# Side-chain swaps in a minibinder against a Croceicoccus MarR regulator

The target was a MarR family transcriptional regulator from Croceicoccus. Its binding site was a largely helical surface, edged by loops and strands and rich in charged side chains.

Target sequence: MDNNFAYLATDIGRLFRKRLDCAARPIGVTGAQLRVLLYLDRKPGANQVTLASFLEVEPITAGRMIDRMVAAELVERRADPEDRRAWLLFATAKGDELLARMGGQVEDMLDLALDGLSVDERNALISLLDRVRCNLLMEPETVEARHG

Starting 94-residue minibinder: MSEEEMYFLFRNAADDLRYYARGLEYDPSEREAIRYQVERVRRMVERSEDPEKYERELELAERFAEEGDADALEEFLEEVEELREEIKEERRRR

The binder's first two helices lay across target residues D41 to P44 and the stretch from F90 to E107. All structures and binding outcomes here were computed, not measured. Each mutant was made from, and compared with, the best design so far, called the incumbent.

## Y19I and R40H

Binder Y19, in helix 1, rested against target R42, K43 and R133 and hydrogen-bonded to R133. Binder R40, in helix 2, formed salt bridges with target D41 and D96. With Y19I and R40H in place, the mutant was predicted to bind far worse, and it could not be placed reliably on the target. Histidine is shorter than arginine and mostly neutral, while isoleucine has no hydroxyl, so either swap may have removed useful polar contacts.

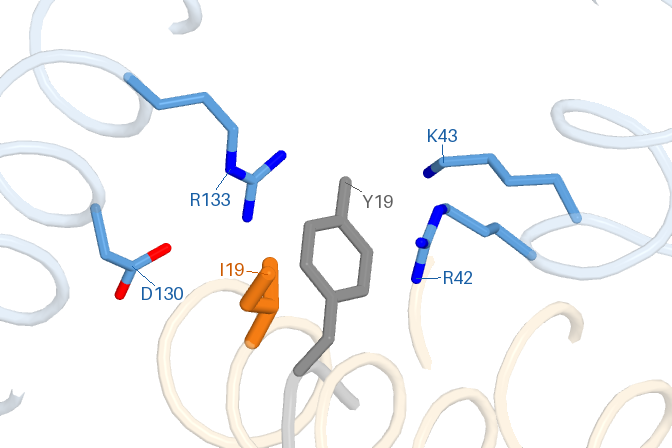
Y19I beside target R42, K43 and R133, with the old side chain gray, the new one orange and target residues blue. Here and below, any dashes link polar atoms that lie close in one sampled model; the description keeps to bonds found in a majority of the models.

## E5Q and R40Y

Binder E5, early in helix 1, lay against target A100 and R101, while binder R40 bridged target D41 and D96. After E5Q and R40Y, computed affinity was much lower, and no dependable complex emerged. Tyrosine offers the acidic pair no positive charge, a plausible cause, although its effect could not be separated from that of E5Q.

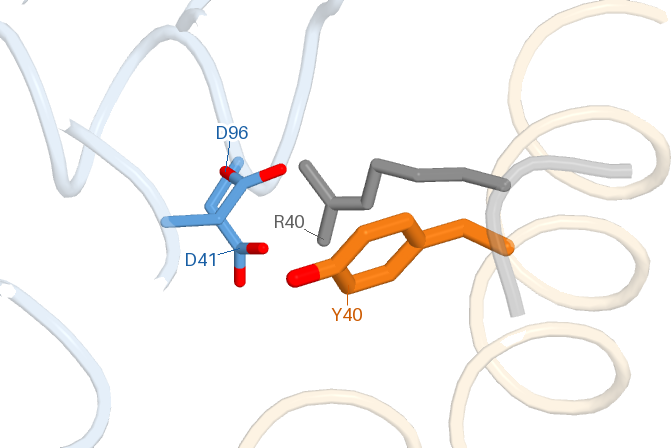
R40Y beside target D41 and D96.

## D16Y and R47N

Binder D16, in helix 1, paired with target R42 but also sat near the like charge of target D41. Binder R47, in helix 2, paired with target E97. As a result of D16Y and R47N, predicted affinity fell, and the binding geometry became uncertain. Both swaps removed charges used in salt bridges, and tyrosine may have been too bulky for position 16.

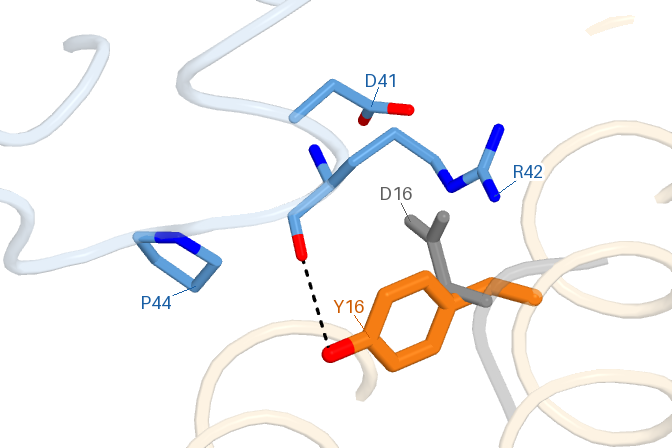
D16Y beside target D41, R42 and P44.

## E5R and D15Y

Binder E5 contacted target A100 and R101, whereas D15, further along helix 1, only grazed target R42. For the E5R and D15Y mutant, binding was expected to be far weaker than the incumbent's. No reliable arrangement was found. The new arginine may have been repelled by target R101, though the added bulk at position 15 could also have contributed.

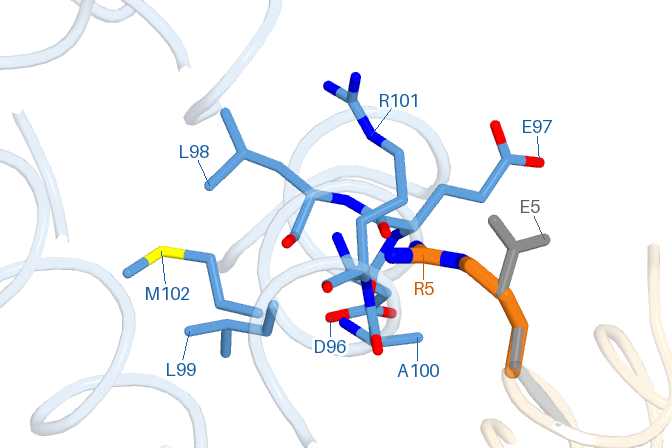
E5R laid onto the earlier design's pose, beside target D96 through M102.

## Y7R and M44Q

Binder Y7, in helix 1, hydrogen-bonded to target E107, and M44, in helix 2, lightly brushed target A93, D96 and E97. With Y7R and M44Q in place, modelled binding was far worse, and the binder's position was unresolved. The modest contacts of the old residues did not explain so large a loss.

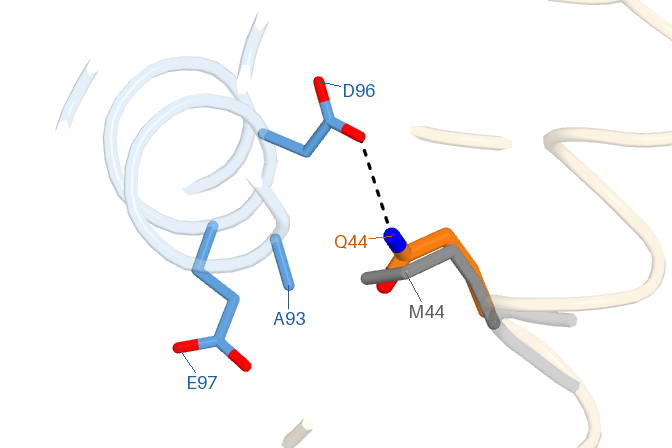
M44Q beside target A93, D96 and E97.

## D15E and Y26I

Binder D15 lay just within reach of target R42, and Y26, at the end of helix 1, leaned on target C134. After D15E and Y26I, predicted affinity was lower, so the starting design remained the incumbent. The mutant gave no trustworthy complex, leaving it unclear whether the longer acid or the missing ring was responsible.

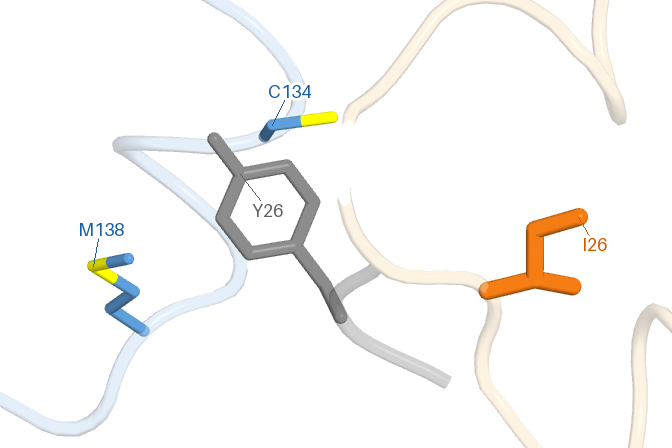
Y26I laid onto the earlier design's pose, beside target C134 and M138.

## D16N and A33Y

Binder D16 faced both the attraction of target R42 and the repulsion of target D41, while A33, in helix 2, made no lasting contact. As a result of D16N and A33Y, predicted affinity rose greatly, and this mutant became the incumbent.

Binder N16 hydrogen-bonded to target D41, including its backbone, and to R42. Binder Y33 settled against target K43 and P44, while binder Y19 lost its contact with K43 and its hydrogen bond to R133. A neutral amide of nearly the same size probably turned a charge conflict into hydrogen bonding, and the new ring probably covered more of the target loop. Neither swap was tested alone.

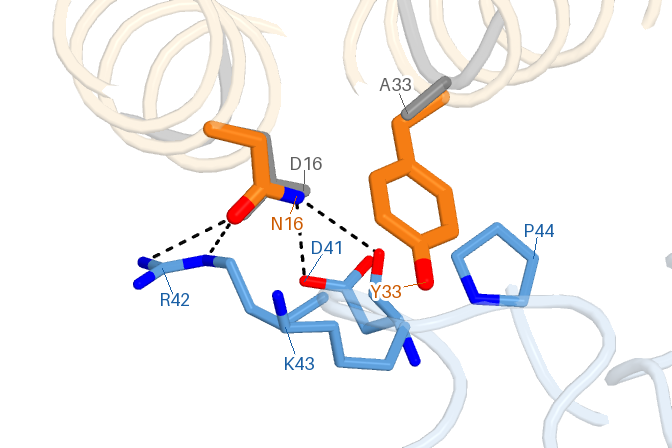
D16N and A33Y beside target D41, R42, K43 and P44.

## E5P and F8Y

Binder E5 lay against target A100 and R101, and F8, a helical turn later, covered target G103, G104 and E107. For the E5P and F8Y mutant, binding was expected to be stronger than the incumbent's, and both swaps were carried forward.

Both new residues kept those contacts, and Y8 added a hydrogen bond to target E107. Binder M1 reached target A100, while binder Y7 lost its hydrogen bond to E107 and binder E30 its salt bridge with target K43. Glycines leave a flat surface suited to a ring, so tyrosine plausibly added a polar partner without sacrificing fit. Proline is often well accommodated at the start of a helix and may also have helped.

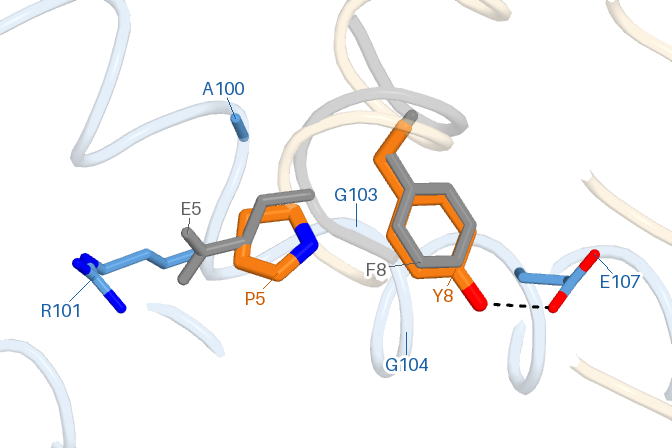
F8Y and E5P beside target A100, R101, G103, G104 and E107.

## N16M and R47P

Binder N16 hydrogen-bonded to target D41 and R42, and binder R47 touched target A93 and paired with E97. With N16M and R47P in place, the mutant was predicted to bind far worse.

M16 touched target R42 without hydrogen bonding, and P47 made no persistent contact. Binder R40 lost part of its hold on target D41, although binder N12 and Q37 gained hydrogen bonds there. Loss of the amide and a helix-disrupting proline in helix 2 were both plausible causes.

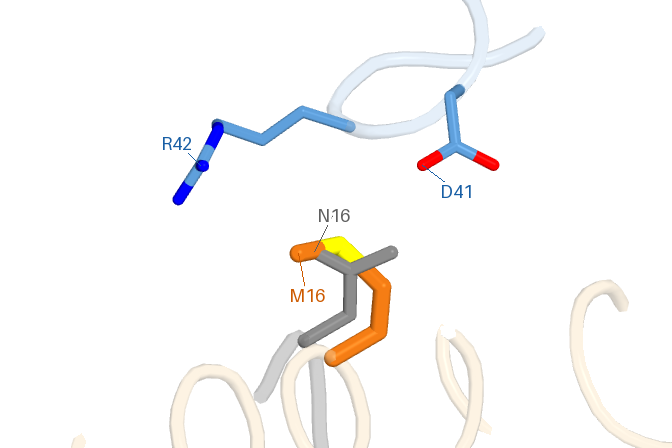
N16M beside target D41 and R42.

## Y7F and R47L

Binder Y7 now only skimmed target E107, while R47 still met target A93 and E97. After Y7F and R47L, computed affinity was about the same, and the incumbent was retained. F7 had no stable contact, L47 just reached target A93, and binder R11 lost a salt bridge to target E107. Binder R43 came against target A93 but also near the like charge of R78. The lost salt bridges therefore seemed dispensable here.

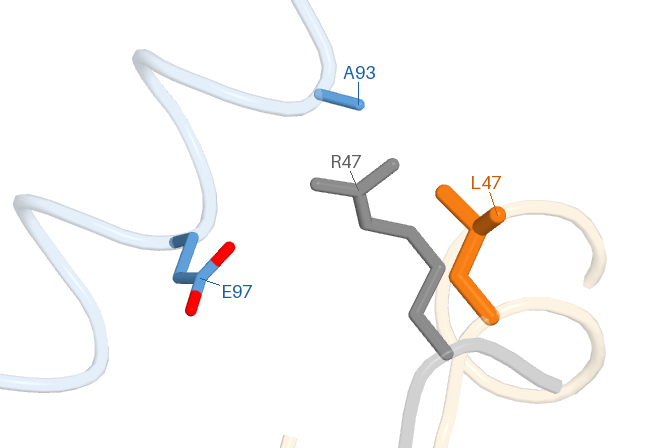
R47L beside target A93 and E97.

## L9F and Y26I

Binder L9, in helix 1, had only slight contact with target A100, and Y26 no longer engaged the target consistently. As a result of L9F and Y26I, predicted affinity increased, and the mutant became the incumbent.

F9 merely brushed target D96 and A100, and I26 made no lasting contact. Binder R43 gained a hydrogen bond to the backbone of target A91 and contact with A93, while binder R40 and M44 lost close packing with target D96 and A93, respectively. The new side chains' own contacts did not explain the gain; a small adjustment of the helices was one possibility.

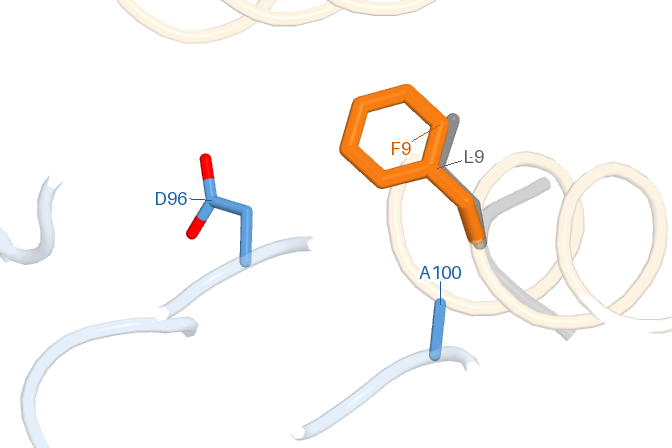
L9F beside target D96 and A100.

## N16Q and Y20L

Binder N16 bonded to target D41 and R42, and Y20, one turn along helix 1, lay against R42 and hydrogen-bonded to its backbone. For the N16Q and Y20L mutant, binding was expected to be far weaker than the incumbent's.

Q16 made only glancing contact with target D41 and R42, and L20 had no stable partner. Binder Y19 and Y33 also lost touch with target R42 and K43, respectively. Glutamine's extra carbon may have misplaced the amide, and leucine lacks tyrosine's reach and hydroxyl, so either could have loosened this patch.

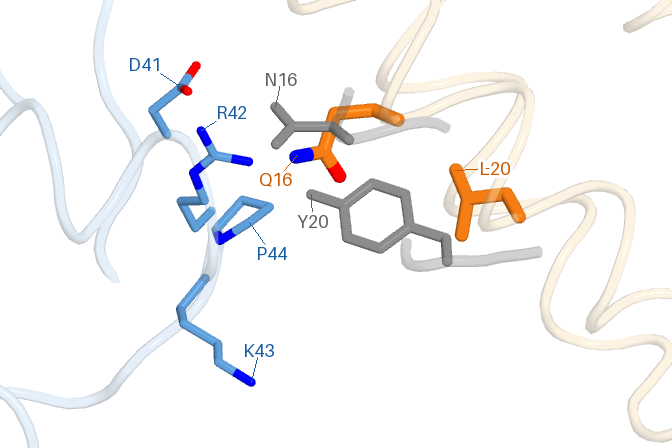
N16Q and Y20L beside target D41, R42, K43 and P44.

## R11K and R43W

Binder R11, in helix 1, paired with target E107. Binder R43, in helix 2, paired with target D96, touched A93 and hydrogen-bonded to the A91 backbone. With R11K and R43W in place, modelled binding was essentially unchanged, and neither swap was kept. K11 made no persistent contact, and W43 retained only target A93. The polar contacts may have been worth little, as is common where water competes for them, or the large ring may have compensated.

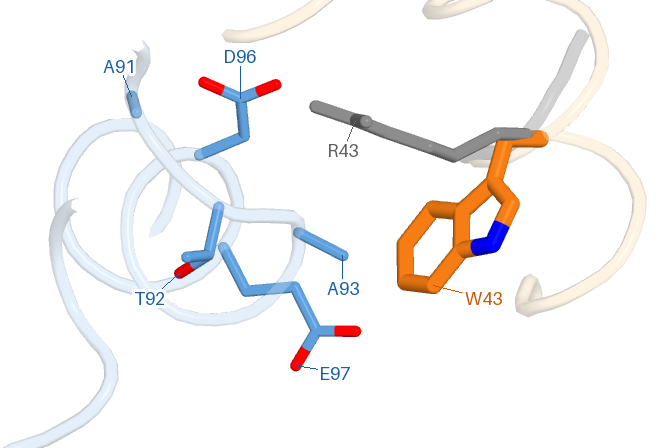
R43W beside target A91, A93 and D96.

## N12R and R47G

Binder N12, in helix 1, sat at the fringe of target D41 and L99, while R47 engaged target A93 and E97. After N12R and R47G, predicted affinity was about the same, and the incumbent stood. R12 lay against target D41 and L99 and formed a salt bridge with D41. G47 had no lasting contact, and binder R43 lost its bond to target A91. Gains and losses may have cancelled, or each may have been small.

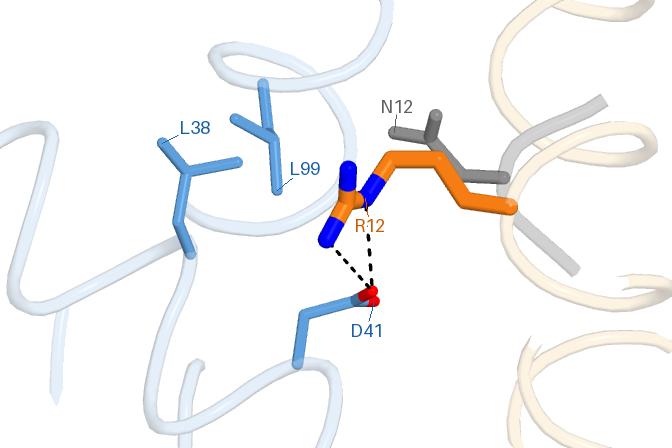
N12R beside target L38, D41 and L99.

## R40E and R84I

Binder R40 bridged target D41 and D96 and hydrogen-bonded to the D41 backbone. Binder R84, in helix 4, had no consistent contact by this stage. As a result of R40E and R84I, predicted affinity dropped sharply, and the mutant could not be positioned with any certainty. Placing a negative charge between two target acids was the likeliest cause, in line with the other R40 mutants, although each carried a second swap.

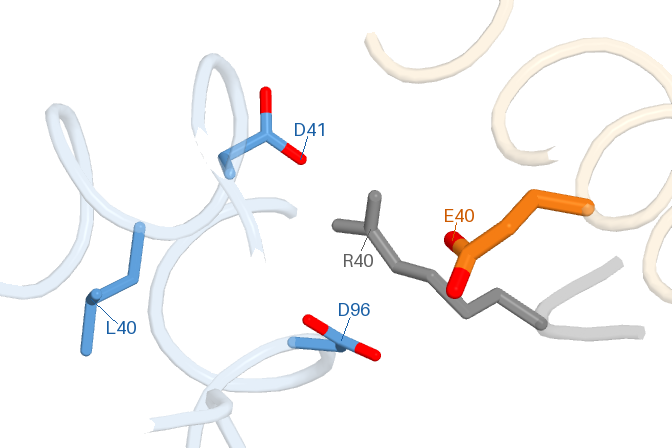
R40E beside target L40, D41 and D96.

## P5V and D15S

Binder P5 rested on target A100 and R101, and D15 only grazed target R42. For the P5V and D15S mutant, binding was expected to be on par with the incumbent's, and the swaps were not kept. V5 held on to target R101 alone, and S15 hydrogen-bonded to target R42. Target A100 lost binder M1 but gained binder Y8. These exchanges suggested that proline was not essential at position 5.

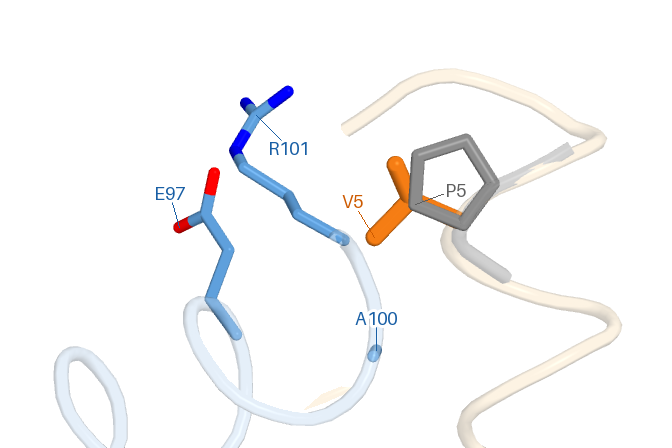
P5V beside target E97, A100 and R101.

## N12R and Y20W

Binder N12 lightly touched target D41 and L99, and Y20 both leaned on target R42 and bonded to its backbone. With N12R and Y20W in place, the mutant was predicted to bind about as well as the incumbent, which was retained. R12 again paired with target D41, while W20 preserved tyrosine's contacts and reached target P44. Tryptophan probably served because it also combines an aromatic surface with a hydrogen-bond donor.

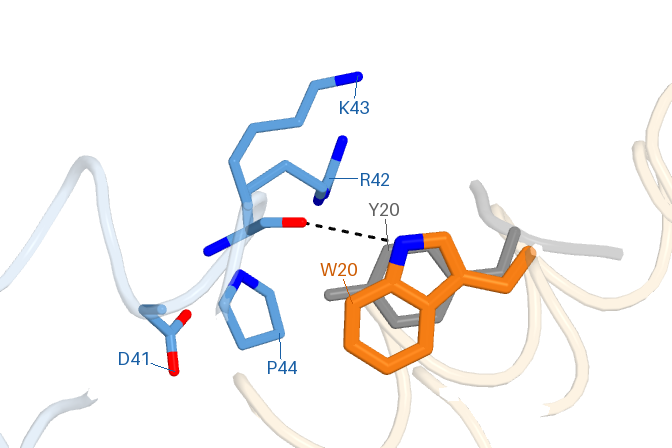
Y20W beside target D41, R42, K43 and P44.

## The design with E5P, F8Y, L9F, D16N, Y26I and A33Y

The best design overall combined D16N and A33Y, E5P and F8Y, and L9F and Y26I. It was predicted to bind far better than the starting design, with a confidently modelled interface.

Final sequence: MSEEPMYYFFRNAADNLRYYARGLEIDPSEREYIRYQVERVRRMVERSEDPEKYERELELAERFAEEGDADALEEFLEEVEELREEIKEERRRR

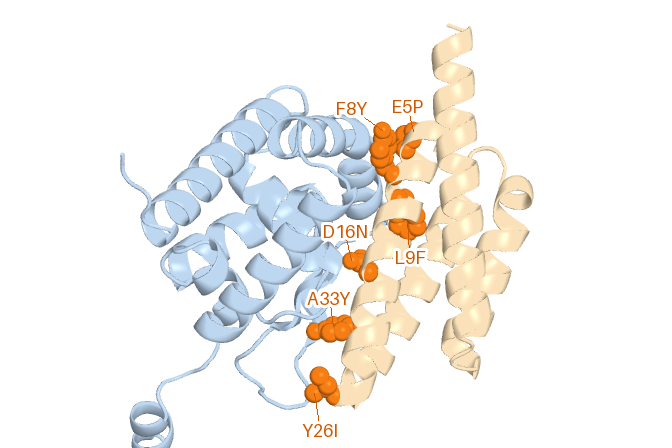
The final complex, with the target pale blue, the binder pale orange and side chains that differ from the start as orange spheres.

## What the predictions favored

Because swaps came in pairs, preferences at single positions remained inferences. Binder helices 1 and 2 carried the interface, apparently centered on target D41 and R42. The predictions favored arginine at binder position 40, spanning target D41 and D96, and the short, neutral amide of asparagine at position 16.

Around this center they favored aromatic binder residues: tyrosine or tryptophan at 20 to bond with the target R42 backbone, tyrosine at 33 over target K43 and P44, and tyrosine at 8 over target G103 and G104, within reach of E107. Proline or valine suited position 5, and binder F9 with I26 was favored for unclear reasons. The arginines at binder positions 11, 43 and 47 appeared replaceable, and a new salt bridge from position 12 brought no net predicted gain.

The predictions argued against removing or reversing the positive charge at binder position 40, placing an acid or a longer side chain at 16, giving up the hydrogen-bonding ring at 20, and putting proline into helix 2 at 47.